# Substitutions in an antibody Fv against S-adenosylmethionine decarboxylase

The starting design was an antibody Fv with no reliably predicted position on its target, S-adenosylmethionine decarboxylase from Candidatus Saccharibacteria (possibly just one domain of it).

Target sequence: MKAERLQTMTFKITGGSTVCLNSRIVVQQALREIAWRVGLSAVRSVSHDYVPYGIGVALLLPEAHIAARTWPETGLAYVTMTTCQPVENEMISSLERVLGAAFVAEQVETGVVNL

Starting Fv: VH: QVQLVQSGGEVKKPGASVKVSCKASGYTFTDYPLSWVRQAPGQGLEWMGWILAGSGKTNYEQKFQGRVTMTTDTSTGTAYMELRSLTSDDTAVYYCARNPPPFESLLNKDDGPVWGQGTTVTVSS VL: DIQLTQSPDSLAVSLGERATINCKSSQSLQDDDTKINFLAWYQQKPGQPPKLLIYWASNRASGVPDRFSGSGSGTDFTLTISSLQAEDVAVYYCQQHYTPSLTFGGGTKVDIK

All structures and binding outcomes here came from computational prediction, not measurement. Numbering runs sequentially along each chain, and binder residues are marked VH or VL. The template means the best design so far.

## Trial 1: VH L52H, F103V and L107F

One substitution fell in CDR-H2 and two in CDR-H3, at positions with no dependable contacts. Predicted affinity decreased, and the template stayed. The placement remained uncertain, so contacts could not explain the decline.

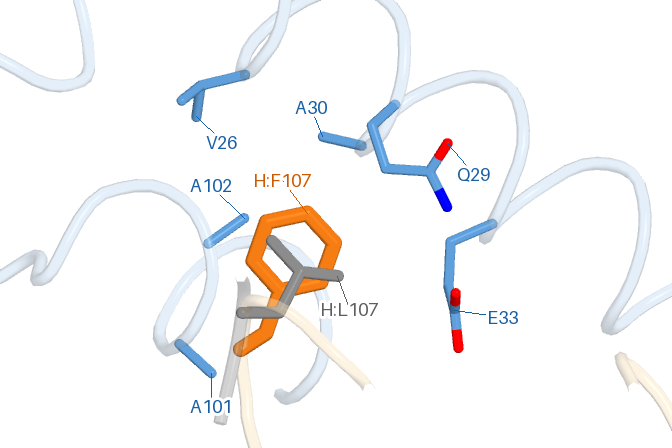
VH L107F near target V26, Q29, A30 and E33, with the old side chain gray, the new one orange and target residues blue. Only one of the repeated predictions is pictured each time, with dashes for its possible hydrogen bonds; a bond that most other predictions lack is treated as absent in the text.

## Trial 2: VH G54K

G54 in CDR-H2, also without known contacts, became a long, positive lysine. The variant was predicted to bind worse and was dropped. Its pose was unresolved too, although losing glycine's backbone freedom may have strained the loop.

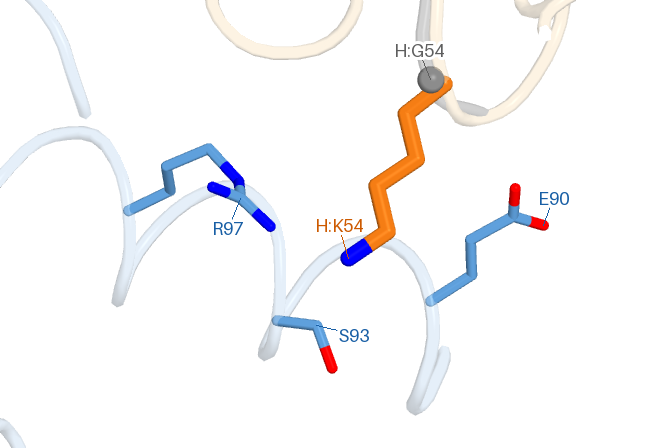
VH G54K near target E90, S93 and R97, with the old binder overlaid on the new pose.

## Trial 3: VH G54R, VL D33N and VL I36L

Arginine at VH 54 came with two conservative CDR-L1 substitutions, all at sites with no established partners. This design was inferior by the score and was set aside. No reliable pose emerged, and no single substitution could be blamed.

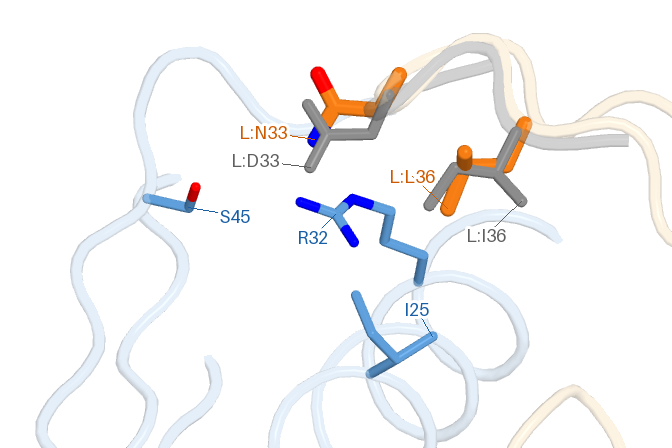
VL D33N and I36L near target I25, R32 and S45, with the old binder overlaid on the new pose.

## Trial 4: VH S55V

The small, polar S55 in CDR-H2, likewise without defined contacts, became valine. Predicted affinity rose sharply, and S55V entered the template.

The Fv now had a credible pose, with VH V55 against E90 and M91 on a target helix. Valine probably supplied a nonpolar surface suited to the methionine and the glutamate's aliphatic stem, helping to anchor the loop.

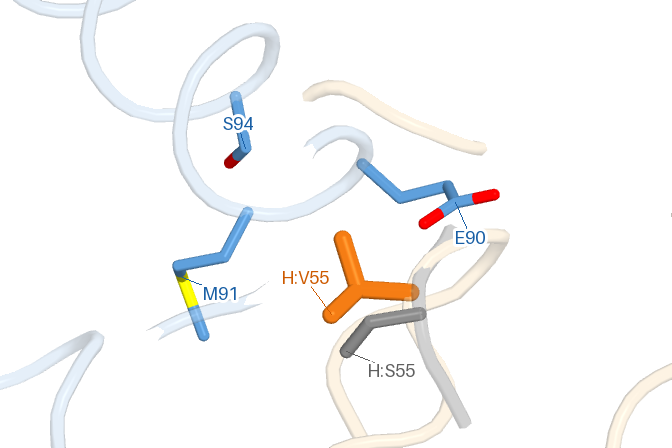
VH S55V near target E90, M91 and S94, with the old binder overlaid on the new pose.

## Trial 5: VL F38Y

F38 in CDR-L1 lay against target Q29 and R32, and tyrosine added a hydroxyl to its ring. The variant was expected to be a stronger binder and became the template.

VL Y38 kept both contacts and hydrogen-bonded to target Q29. VH K57 also gained contact with target V38, and VL D33 with target S47. The likely benefit was a polar bond added without sacrificing ring packing.

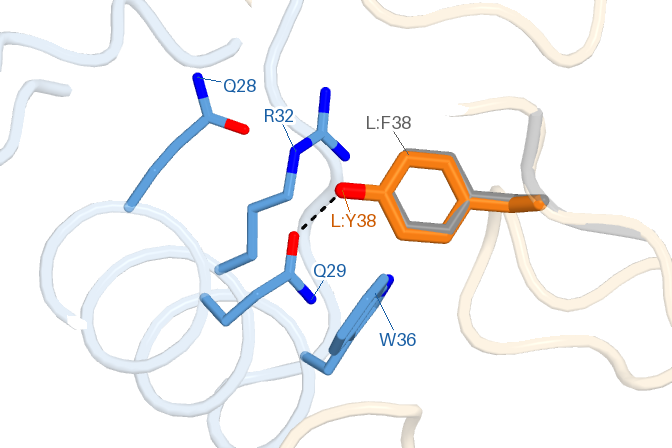
VL F38Y with target Q28, Q29, R32 and W36.

## Trial 6: VL D31R

D31 in CDR-L1 packed against target R32, formed a salt bridge with it and hydrogen-bonded to target S45. Arginine reversed its charge. Predicted affinity fell steeply, and the template was kept.

The Fv no longer had a dependable pose. A bulky positive side chain beside target R32 probably brought both repulsion and crowding.

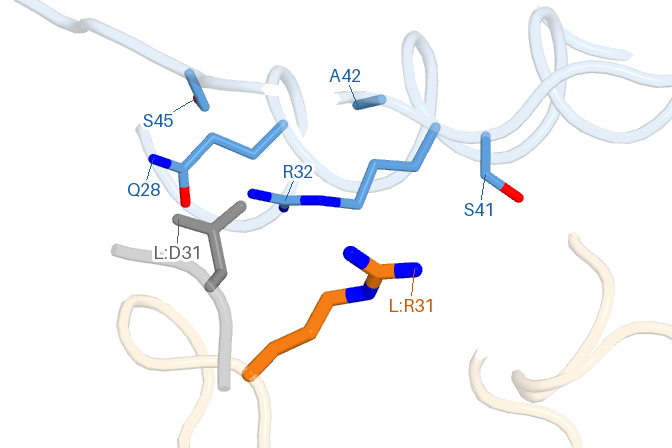
VL D31R with target Q28, R32, S41, A42 and S45.

## Trial 7: VH W50Y

W50 in CDR-H2 only grazed target W36 and R37. With tyrosine there, the design was predicted to bind much worse and was discarded.

VH Y50 merely brushed target G39. VH K57 lost target V38 and M91, while VH L52 picked up target V38 and VH F103 reached target Q29. Tryptophan's slight direct contacts did not explain so large a drop, but its broad ring may have supported the neighboring loops.

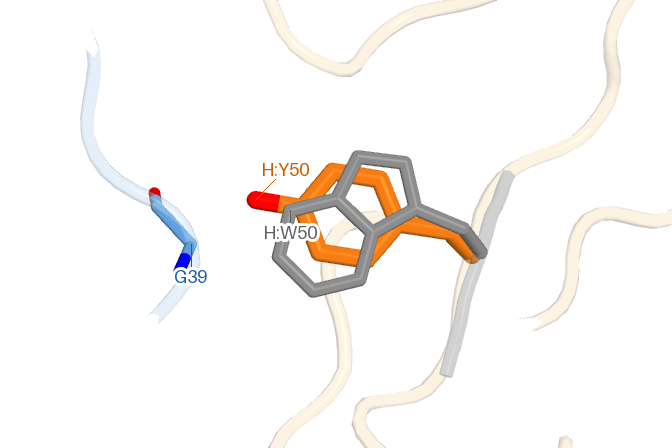
VH W50Y near target G39, with the old binder overlaid on the new pose.

## Trial 8: VL T99H

T99 in CDR-L3 made marginal contact with target W36 and S41. Histidine left predicted affinity essentially unchanged and was not adopted.

VL H99 packed against target S41, and VL Y98 gained backbone-mediated hydrogen bonds with target S41 and A42. Target W36 gained VH N99 as a partner but lost VH P102, so the changes may have offset one another.

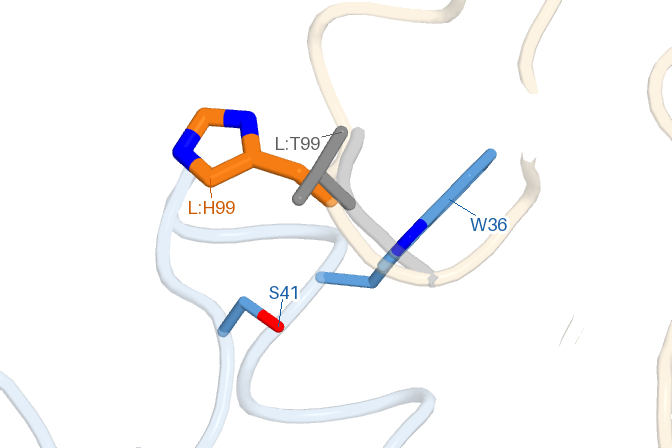
VL T99H with target W36 and S41.

## Trial 9: VL Y98W

Y98 in CDR-L3 skimmed target R32, W36, S41 and A42. The tryptophan variant was about level by the score, so tyrosine stayed.

VL W98 rested on target R32 and hydrogen-bonded through its backbone to target S41, but VH F103 lost target E33. The larger ring apparently traded contact in one place for contact in another.

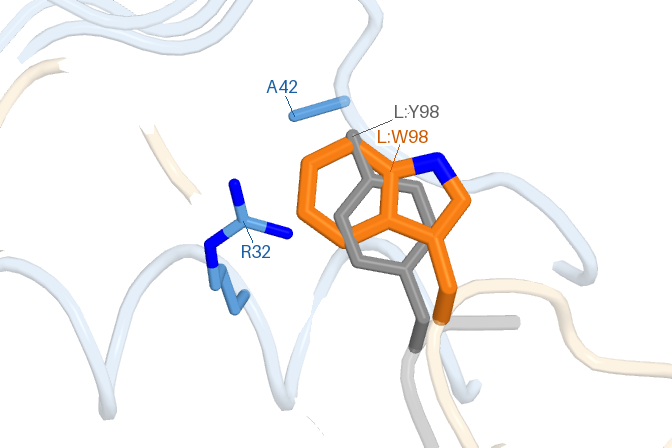
VL Y98W with target R32 and A42.

## Trial 10: VH K109R

K109 in CDR-H3 had no consistent target contact, and arginine preserved its charge. Predicted affinity hardly moved, and the template stood.

VH R109 hydrogen-bonded to the backbone of target A101. Such a bond from a flexible side chain may barely repay the cost of displacing water.

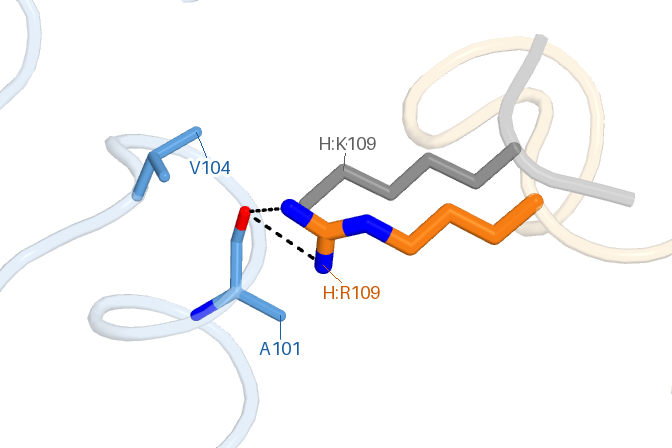
VH K109R with target A101 and V104.

## Trial 11: VL Y38H

Y38 packed against target Q29 and R32 and hydrogen-bonded to Q29. The histidine variant was expected to be a weaker binder, and tyrosine was retained.

VL H38 held only target R32. VH F103 also lost target E33, and VH L106 lost target Q29. Histidine was probably too short to provide either the Q29 packing shared by phenylalanine and tyrosine or tyrosine's hydrogen bond.

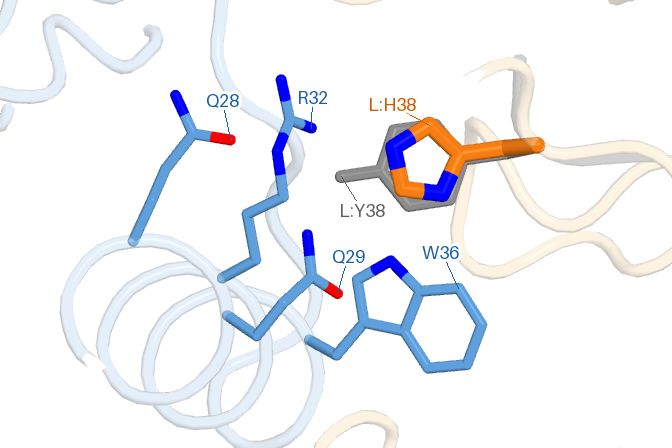
VL Y38H with target Q28, Q29, R32 and W36.

## Trial 12: VH P33K, F103Y and L106F

P33 in CDR-H1 lightly touched target R37. In CDR-H3, F103 packed against target E33, A101 and A102, and L106 against target I25, V26 and Q29. Predicted affinity increased, and all three substitutions joined the template.

VH K33 formed a salt bridge with target E33. VH Y103 covered target Q29, A30, V98, A101 and A102, while VH F106 lay on target V19, S23 and V26. VH P102 switched from target W36 to Q29, VH K57 lost target V38, and the VL D31 salt bridge to target R32 disappeared.

Charge pairing and broader aromatic coverage of a largely nonpolar patch plausibly outweighed those losses, though the individual contributions could not be separated.

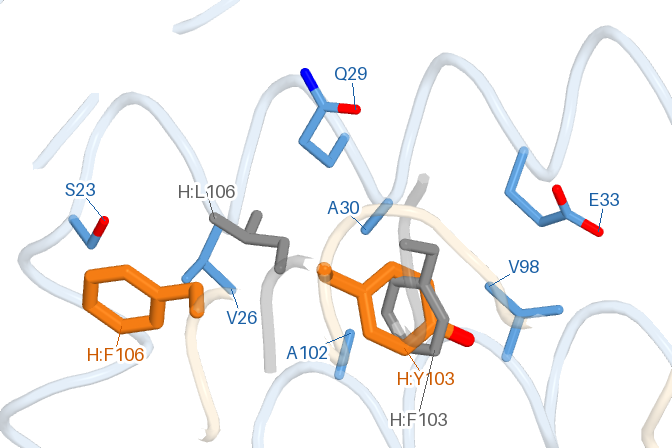
VH F103Y and L106F with target S23, V26, Q29, A30, E33, V98 and A102.

## Trial 13: VH P102A

P102 in CDR-H3 rested against target Q29. The alanine variant was predicted to bind about equally well and was not carried forward.

VH A102 hydrogen-bonded through its backbone to target E33. Unlike proline, alanine has a backbone NH to donate, which may have compensated for lost packing and rigidity.

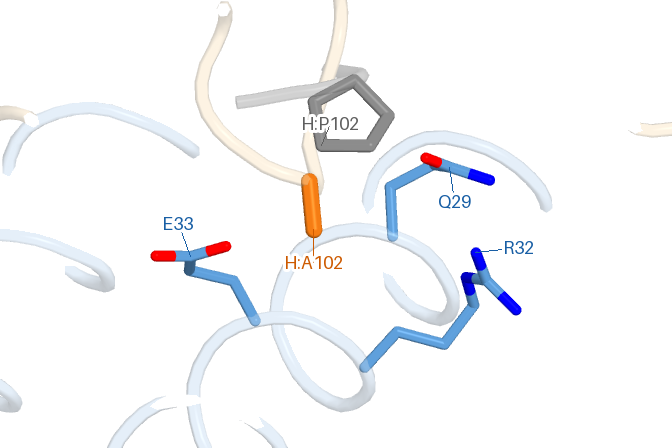
VH P102A with target Q29, R32 and E33.

## Trial 14: VH K33P, VH P102A and VL P100A

VH K33 paired with target E33, VH P102 touched target Q29, and VL P100 in CDR-L3 packed against target W36 and S41. With all three replaced, the design was far inferior by the score, and the template remained.

VH P33 only grazed target R37, and VH A102 scarcely reached target W36. VL A100 made a backbone hydrogen bond to target S41 in place of the proline's packing. VH F106 lost target S23, although VL D31 regained its salt bridge. Since VH P102A alone had been neutral, the likelier causes were losing the lysine's salt bridge, the VL proline's packing, or both.

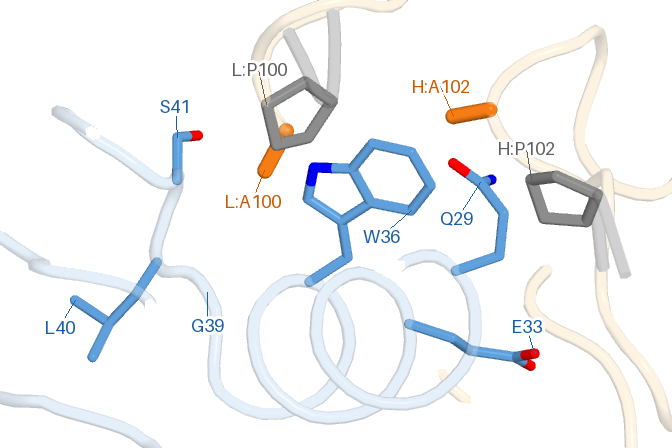
VL P100A and VH P102A with target Q29, E33, W36, G39, L40 and S41.

## Trial 15: VH K33H, VH P102Y and VL P100D

The same three residues, contacting target E33, Q29 and W36/S41 respectively, became histidine, tyrosine and aspartate. Predicted affinity fell, and none was kept.

All three new side chains packed against target W36. VH H33 also hydrogen-bonded to it, and VH Y102 contacted target R32 and E33, with a backbone hydrogen bond to the latter. The pose shifted: VH D31 gained bonds to target R37 and S94, but VH V55 left target E90 and M91 for V38, and VH L52 lost target M91. The new contacts probably failed to make up for that anchor and the missing lysine salt bridge.

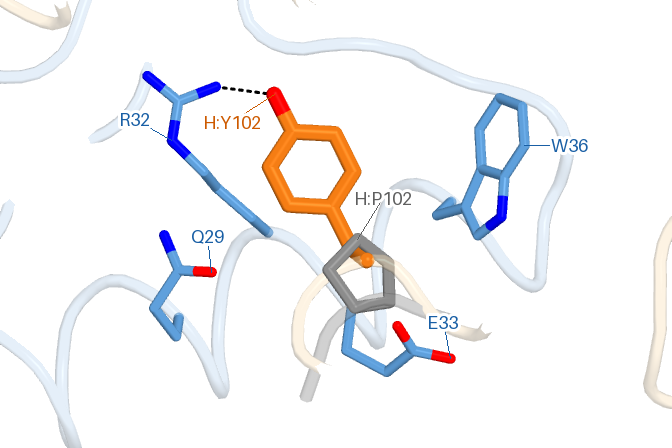
VH P102Y near target Q29, R32, E33 and W36, with the old binder overlaid on the new pose.

## The overall best design

The trial 12 design ranked highest, carrying VH P33K, S55V, F103Y and L106F plus VL F38Y. It had a confidently modelled interface and was predicted to bind far better than the start.

Final Fv: VH: QVQLVQSGGEVKKPGASVKVSCKASGYTFTDYKLSWVRQAPGQGLEWMGWILAGVGKTNYEQKFQGRVTMTTDTSTGTAYMELRSLTSDDTAVYYCARNPPPYESFLNKDDGPVWGQGTTVTVSS VL: DIQLTQSPDSLAVSLGERATINCKSSQSLQDDDTKINYLAWYQQKPGQPPKLLIYWASNRASGVPDRFSGSGSGTDFTLTISSLQAEDVAVYYCQQHYTPSLTFGGGTKVDIK

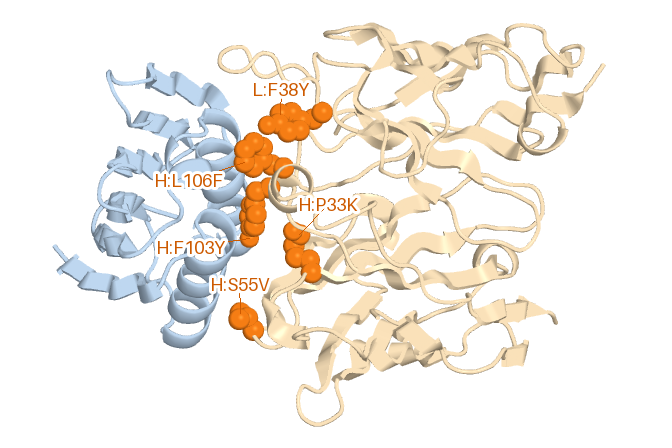
The final complex, with the target pale blue, the binder pale orange and side chains differing from the start as orange spheres.

## What this target wants from a binder

The predictions favored a small hydrophobic side chain at VH 55 against target E90 and M91, with VH L52 and K57 also on M91. They favored tyrosine at VL 38, which both packed against and hydrogen-bonded to target Q29 and R32. As a group, they favored lysine at VH 33 opposite target E33 and aromatic rings at VH 103 and 106 over the patches around target V98 and V26.

Target W36 was covered by VH W50, VL P100 and VL L102. Polar contacts completed the modelled interface: VH D31 paired with target R97, VL D31 and T34 bonded to target Q28, and VL D33 bonded to target S47.

The predictions argued against arginine at VL 31, smaller rings at VH 50 or VL 38, and replacing VH K33 and VL P100 together. Long positive side chains at VH 54 also fared poorly, though only before a pose was established. Extra contacts from VL 98, VL 99 or VH 109 brought no clear predicted gain.